# Minibinder mutants against a BLUF domain-containing protein

The target is a BLUF domain-containing protein from Aequorivita.

Target sequence: MNDLGLITRGFFYLYIRMEHTICYLSKEAEALKDSELESLFKFIVAMNPTLNISGALLYNNNFFLQVLEGKKEIIKELFAKIRKDKRHKDILMILDQKIENRIFENYEANFSIMKTKKDIEKLNTYLSHYDFENKYPKNIKTLIEPFLL

Starting binder sequence: MEELIEKLVKKAKELKNKEPEELIKEVVKILKEFNYGDKQDIIYMPVLQLFYFFGQLDEEKVKKKLRLFLKFREKRIKKENN

Computed backbone of the complex, before any changes:
């Protein structure tokens, strides 16, 4: 156990709180079966907690919108694998930035799959409680709006 | 097709210094004017415009993706009406 003193310990805590987000849109691959889609959702829900990743996956009208929160190196490695996954196409990265605080860490068991309009409406309500000065939750709220129309 | 794409891109340029929510509303309005009201249009085009608005895609990449989407949409609708 490495104890480098108060100043080093404080600096270490600051370093581990440097969180990152990747947010992307993609289109479901043609002829993806419902069973394959459900298997994907189960895999994502199982894997993300083991990597200390929080966020959400929205699935509607054959589009995926996913928000990933975690350590930069970990989520960039995961996103590289996501880009190669044949179950979706036309991957567009929207956000790739440092964030001060996660917003999904205490939302729906840290990572949720949102498949219905009601699921997305609940997220929209949750995000509405954040201050307008906090650009990150505001950007996420903006990105989900087309899914509510 | 090209008229719609040019109008969408022009609107995003006009709203560059505004709130992104205004872009979404205007994109949906333009889609309705051109009779593009199905859910795939309403999701794809506003989100793609937000990518452009946020500077993640350049103008030519946005136009290319819009053209591709609209060409696939035309084929889908034509097949369903036959």
């Amino acid at each position: 156990m490495n104890d480098l003193g108060l100043i080093t310990r404080g600096f270490f805590y600051l370093y581990i709180r440097m969180e990152h987000t990747i947010c992307y849109l993609s289109k479901e691959a043609e002829a993806l079966k419902d069973s394959e889609l459900e298997s994907l959702f189960k895999f994502i829900v199982a894997m993300n907690p083991t990597l200390n990743i929080s966020g959400a996956l929205l699935y509607n009208n054959n589009f995926f919108l996913q928000v990933l929160e975690g350590k930069k190196e970990i989520i960039k490695e995961l996103f590289a694998k996501i880009r190669k996954d044949k179950r979706h196409k036309d991957i567009l990265m929207i956000l790739d930035q440092k964030i001060e605080n996660r917003i999904f860490e205490n939302y729906e068991a840290n990572f949720s799959i949102m498949k219905t309009k009601k699921d997305i409406e609940k997220l929209n309500t949750y995000l509405s409680h954040y201050d307008f000065e906090n650009k990150y939750p505001k950007n996420i709220k903006t990105l989900i709006e087309p899914f509510l129309l | 097709m090209e008229e719609l794409i040019e109008k969408l891109v022009k609107k995003a340029k006009e709203l560059k210094n505004k709130e992104p929510e205004e872009l979404i509303k205007e994109v949906v309005k333009i889609l309705k004017e051109f009779n593009y009201g199905d859910k795939q249009d309403i999701i794809y085009m506003p989100v793609l415009q937000l990518f452009y608005f946020f500077g993640q895609l350049d103008e030519e990449k946005v136009k290319k993706k819009l053209r591709l989407f609209l060409k696939f949409r035309e084929k889908r609708i034509k097949k369903e009406n036959n």

All structures and binding outcomes described here are computational predictions, and none has been measured.

## 1. E21D

With the starting binder as the reference, E21D in helix 2 gives a predicted loss. Binder E21 forms a hydrogen bond with target T142, whereas the mutant cannot be placed reliably on the target. Aspartate keeps the charge but is one methylene shorter, so it may fall short of the threonine.

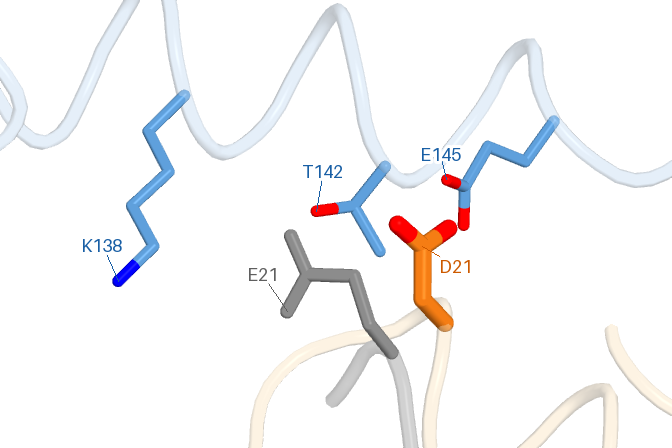
E21D overlaid on the reference pose, with the old side chain in gray, the new one in orange, and target K138, T142 and E145 in blue. Dashes in these pictures mark polar contacts in a single prediction; the text follows the consensus of the predictions, so the two can differ.

## 2. F69I

A predicted loss follows from F69I in helix 4. Binder F69 only grazes target F63, yet the mutant has no dependable binding arrangement. So slight a contact does not explain the result, although the ring may help support the binder's own fold.

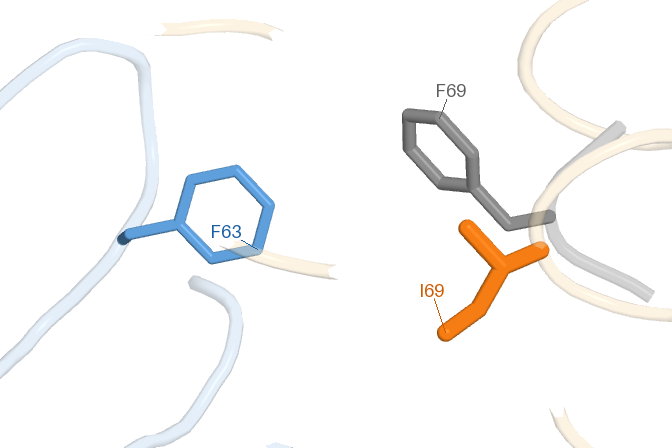
F69I overlaid on the reference pose, beside target F63.

## 3. I24V and K65L

Pairing I24V in helix 2 with K65L in helix 4 produces a predicted loss. In the reference, I24 rests against target T142 and E145, and K65 against target L92. The mutant's placement is uncertain. Both replacements shorten a contacting side chain, and either could be responsible.

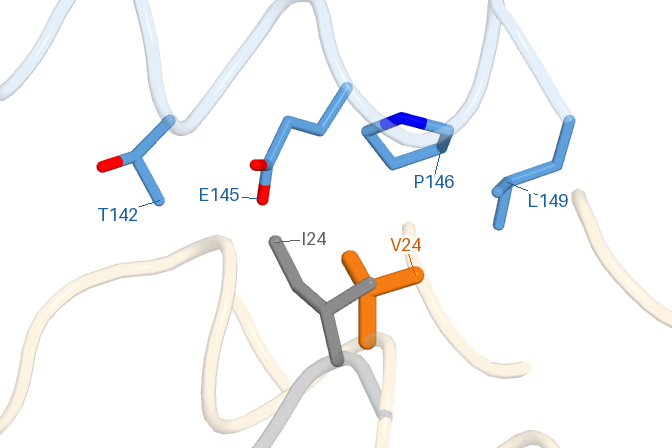
I24V superimposed on the reference pose, with target T142, E145, P146 and L149.

## 4. I24R

The helix 2 mutation I24R leaves predicted binding about unchanged, and the reference stands. The binder, however, sits differently. Where I24 meets target T142 and E145, R24 lies against target L92 and hydrogen-bonds to the backbone of M93. Because its partners change, the result does not show that arginine suits the isoleucine's original site.

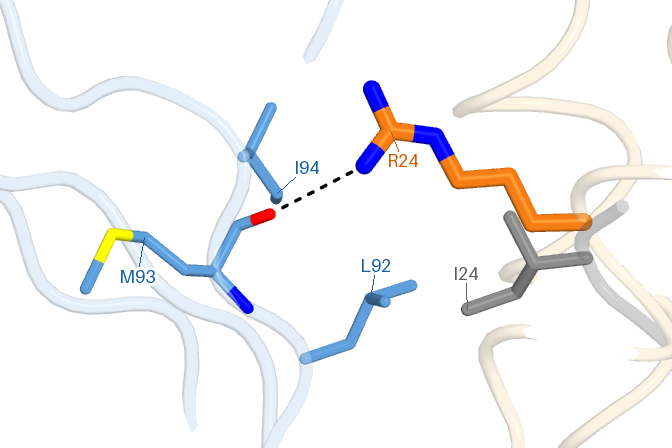
I24R near target L92, M93 and I94, with the old binder laid onto the new pose.

## 5. I42N

In helix 3, I42N brings a predicted loss. Binder I42 makes a hydrophobic contact with target L149, and no convincing complex emerges with asparagine. A polar amide is probably a poor substitute here, since a leucine side chain offers it no hydrogen bond in exchange for displaced water.

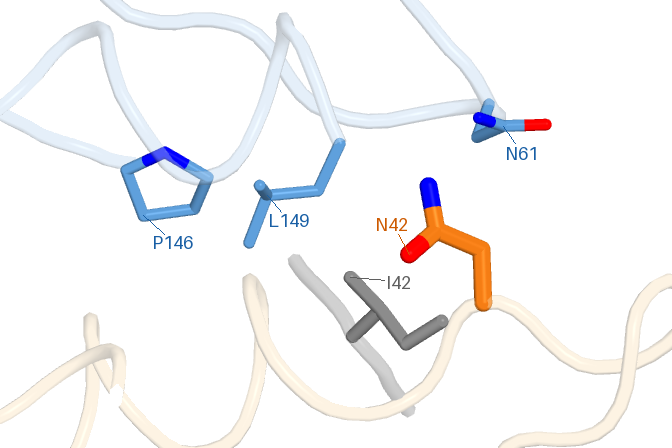
I42N overlaid on the reference pose, with target N61, P146 and L149.

## 6. Q56I

The loop mutation Q56I registers as a predicted loss. Binder Q56 lies against target I94, while the mutant finds no reliable placement. A hydrophobic neighbour does not guarantee that a hydrophobic replacement will fit: isoleucine branches close to the backbone and may suit this loop less well than flexible glutamine.

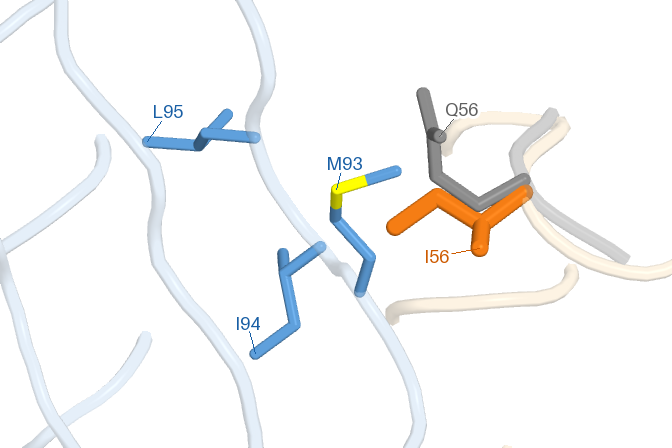
Q56I superimposed on the reference pose, beside target M93, I94 and L95.

## 7. V47N and L68K

Together, V47N in helix 3 and L68K in helix 4 yield a predicted gain, and this mutant becomes the reference. Binder V47 touches target L25 and P146; N47 keeps L25 and exchanges P146 for I94. Binder L68 has no persistent target contact, but K68 forms a salt bridge with target D90. The new charge pair is a plausible source of the gain, though neither mutation is tested alone.

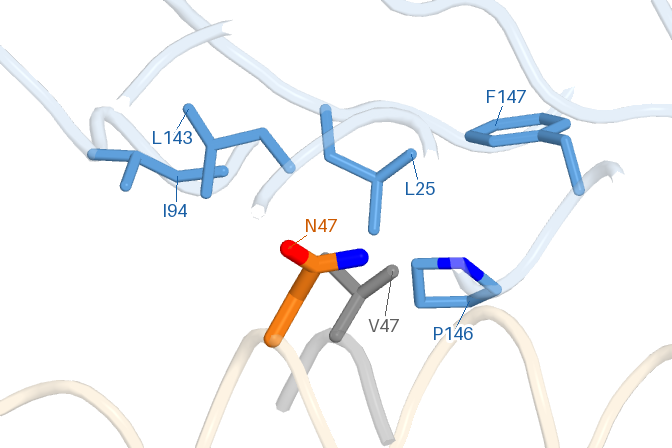
V47N among target L25, I94, L143, P146 and F147.

## 8. I24M and K39L

Against the new reference, I24M in helix 2 with K39L in helix 3 causes a large predicted loss. Binder I24 contacts target T142 and binder K39 contacts target N61, but the mutant's contacts cannot be assigned with confidence. One mutation alters a hydrophobic shape and the other removes a charge, and their shares of the loss are unresolved.

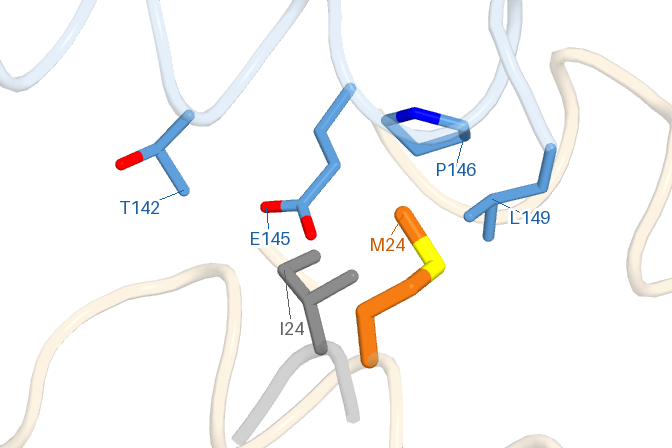
I24M overlaid on the reference pose, with target T142, E145, P146 and L149.

## 9. P20Q and F54Y

The mutant carrying P20Q in helix 2 and F54Y in helix 3 shows a predicted loss. Binder P20 only brushes target N139 and T142, whereas F54 nestles against target I94, L95 and N139. The mutant has no well-defined placement. The added hydroxyl may be hard to accommodate, or removing proline may alter the start of helix 2.

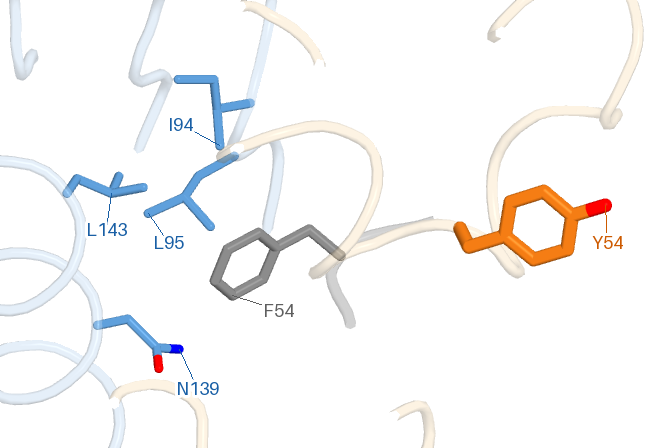
F54Y superimposed on the reference pose, among target I94, L95, N139 and L143.

## 10. I24V

On its own, I24V in helix 2 leads to a large predicted loss. Binder I24 leans on target T142, and with valine the complex is no longer reliably modelled. Valine is also branched and hydrophobic but has one carbon fewer, which suggests that this reference depends on the full reach of isoleucine.

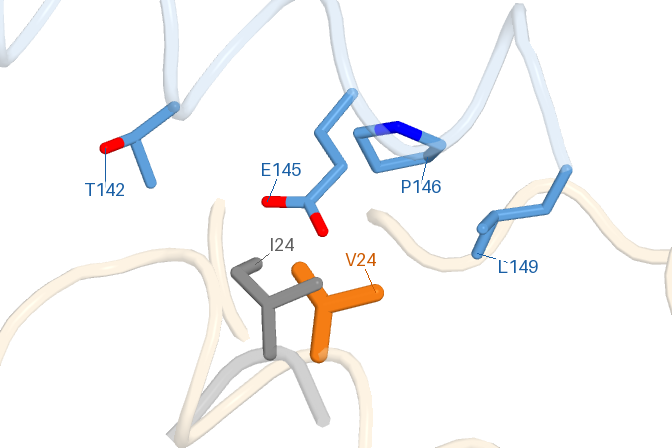
I24V laid onto the reference pose, near target T142, E145, P146 and L149.

## 11. N47D

A large predicted loss accompanies N47D in helix 3. Binder N47 sits against target L25 and I94, and the mutant lacks a trustworthy placement. Aspartate is nearly the same size as asparagine, so charge is the likely cause. This hydrophobic patch accommodates neutral valine or asparagine, while a carboxylate would be much more costly to withdraw from water.

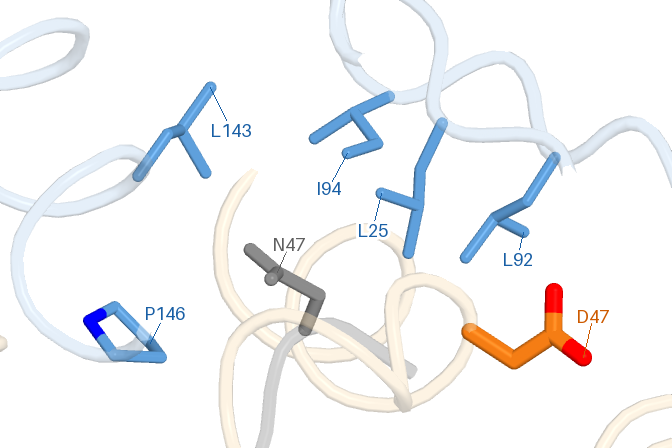
N47D overlaid on the reference pose, among target L25, L92, I94, L143 and P146.

## 12. F51A

F51A in helix 3 delivers a large predicted gain and joins V47N and L68K in the reference. Although F51 touches target L92 and I94 in the starting binder, it has no persistent contact once V47N and L68K are present. A51 fits against both residues, and elsewhere binder K39 gains a hydrogen bond to the backbone of target F147. The small methyl group probably lets the helix settle against the target's strand in a way that the bulky ring hinders.

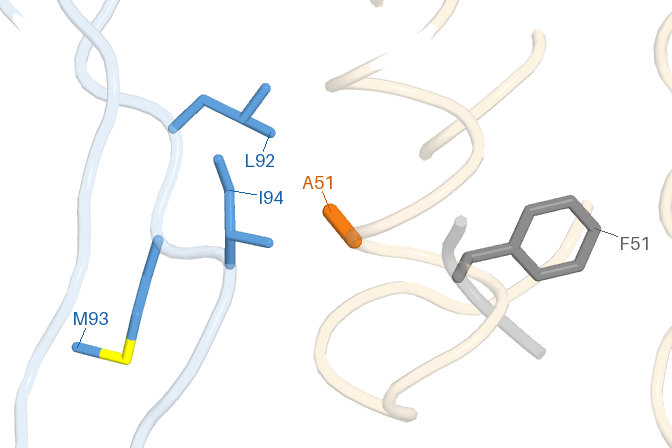
F51A beside target L92, M93 and I94.

## 13. E21D and Q40M

Combining E21D in helix 2 with Q40M in helix 3 is predicted to be neutral, so neither is kept. Binder E21 lies along target K138 and forms a salt bridge with it, while D21 only skims K138 and T142. Binder Q40 hydrogen-bonds to target K27 and the backbone of N61 and touches F63; M40 retains only the F63 contact. These polar bonds appear dispensable in this pairing, though the contacts do not show why.

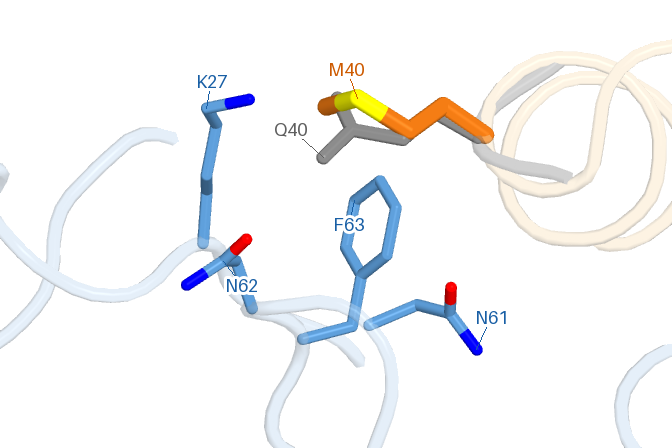
Q40M with target K27, N61, N62 and F63.

## 14. K39R and L50F

The helix 3 mutations K39R and L50F amount to a predicted loss. Binder K39 rests on target N61 and hydrogen-bonds to the backbone of F147 and L149; R39 keeps these contacts and also bonds to the backbone of P146. F50, like L50, meets target T142 and L143. Binder I24 and P46 gain contact with target E145 and P146 respectively, while E21 loses its packing against target K138.

Added contacts thus need not improve predicted binding. The larger side chains may shift the helix unfavorably, but neither can be singled out.

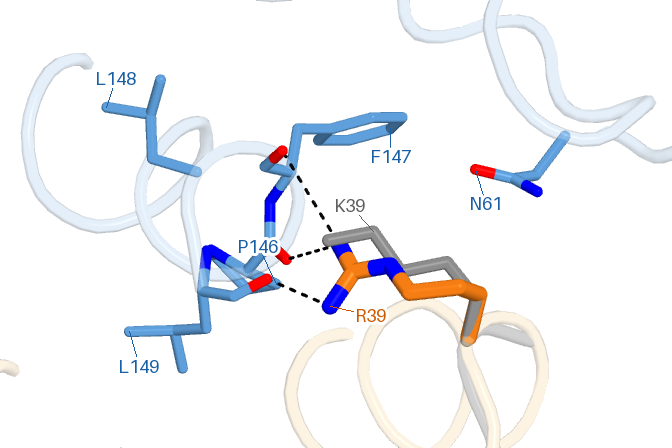
K39R with target N61, P146, F147, L148 and L149.

## 15. I24V and K65L

Predicted binding holds about level when I24V in helix 2 and K65L in helix 4 are made in the current reference, which is retained. The contact of I24 with target T142 gives way to glancing contacts with T142, E145 and P146, and L65 only grazes target L92, where K65 sits closely. Binder P46 gains contact with target P146. The same pair gives a loss in mutant 3, so the present interface seems better able to absorb looser packing.

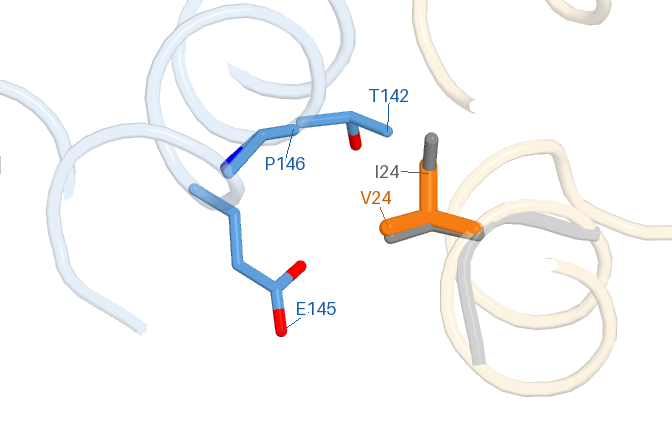
I24V beside target T142, E145 and P146.

## 16. K39L

Made alone, K39L in helix 3 results in a predicted loss. Leucine preserves the contact with target N61, but its side chain cannot donate the hydrogen bonds that lysine makes to the backbone of target F147 and L149. Binder E21 also loses its packing against target K138. The lysine's amino group probably matters because it engages exposed carbonyls at the end of the target's helix.

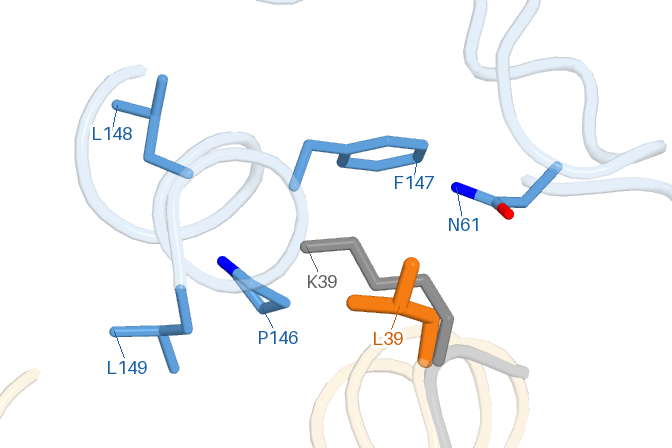
K39L near target N61, P146, F147, L148 and L149.

## 17. K13E and I24V

K13E in helix 1 with I24V in helix 2 makes no appreciable predicted difference, and the reference stays. Binder position 13 has no lasting target contact with either charge. V24 again trades firm contact with target T142 for light contact with T142, E145 and P146, while binder Y44 picks up target L25 and binder P46 picks up target P146. Together with mutants 10 and 15, this suggests that F51A makes valine tolerable, although the accompanying mutations could contribute.

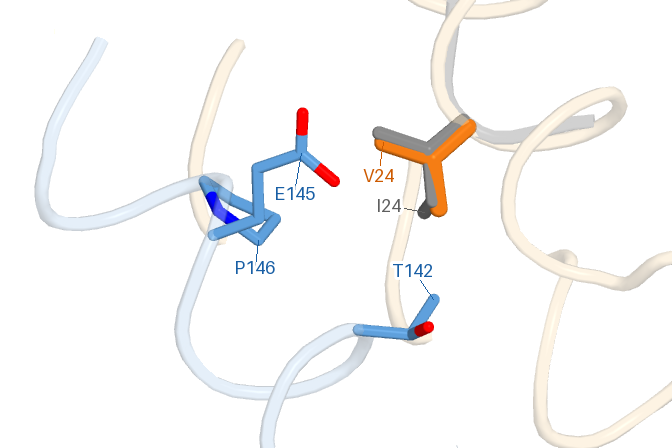
I24V with target T142, E145 and P146.

## 18. K39L and F54A

K39L and F54A, both in helix 3, incur a large predicted loss. L39 again keeps target N61 but gives up the backbone hydrogen bonds to F147 and L149. Binder F54 spans target I94, L95 and N139, whereas A54 scarcely reaches I94. The loss exceeds that of K39L alone, which points to an added cost from removing the ring. Unlike F51 in mutant 12, F54 appears to fill space usefully between the target's strand and helix.

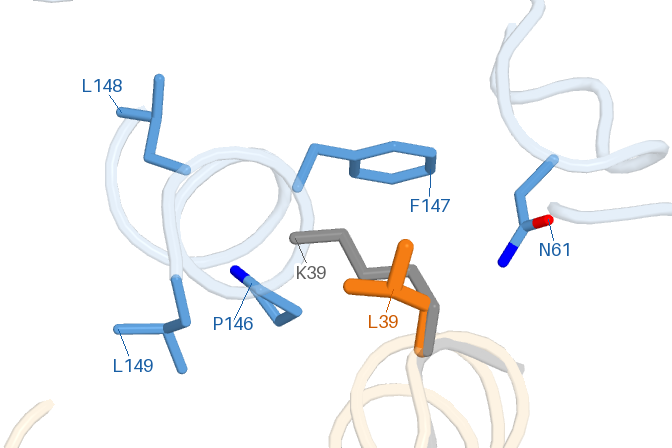
K39L beside target N61, P146, F147, L148 and L149.

## The best design and what the target favors

The best design in the series is mutant 12, which carries V47N, F51A and L68K. It shows a large predicted gain over the starting binder, and its interface is modelled with confidence.

Final binder sequence: MEELIEKLVKKAKELKNKEPEELIKEVVKILKEFNYGDKQDIIYMPNLQLAYFFGQLDEEKVKKKLRKFLKFREKRIKKENN

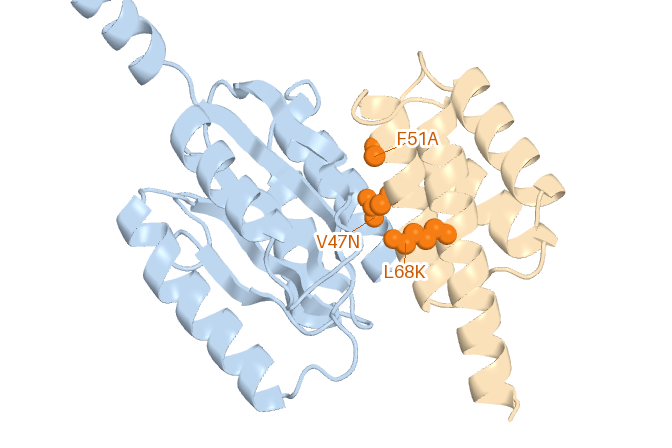
The whole final complex, with the target in pale blue, the binder in pale orange, and the side chains changed by V47N, F51A and L68K as orange spheres.

The predictions favor a binder whose helix 3 fits closely against a largely hydrophobic surface. Binder I42 meets target L149, I43 and Y44 cover F63, L48 meets L92, and L50 lies against T142 and L143. Size must be matched site by site, with a small residue at binder position 51, facing target L92 and I94, and a large one such as phenylalanine at 54. Position 47 is best kept uncharged.

Around this core, the predictions favor lysine at binder position 39, donating hydrogen bonds to the target's backbone. Lysine at 68, opposite target D90, is favored in combination with N47. Isoleucine at 24 and glutamate at 21 are the safer choices along the target's helix, since shorter replacements are tolerated only in paired mutations of the best design.

The changes to avoid, on these predictions, are a negative charge at binder position 47, a bulky ring at 51, removal of the ring at 54, and a purely hydrophobic side chain at 39. Results in the starting binder also argue against asparagine at 42 and isoleucine at 56 or 69.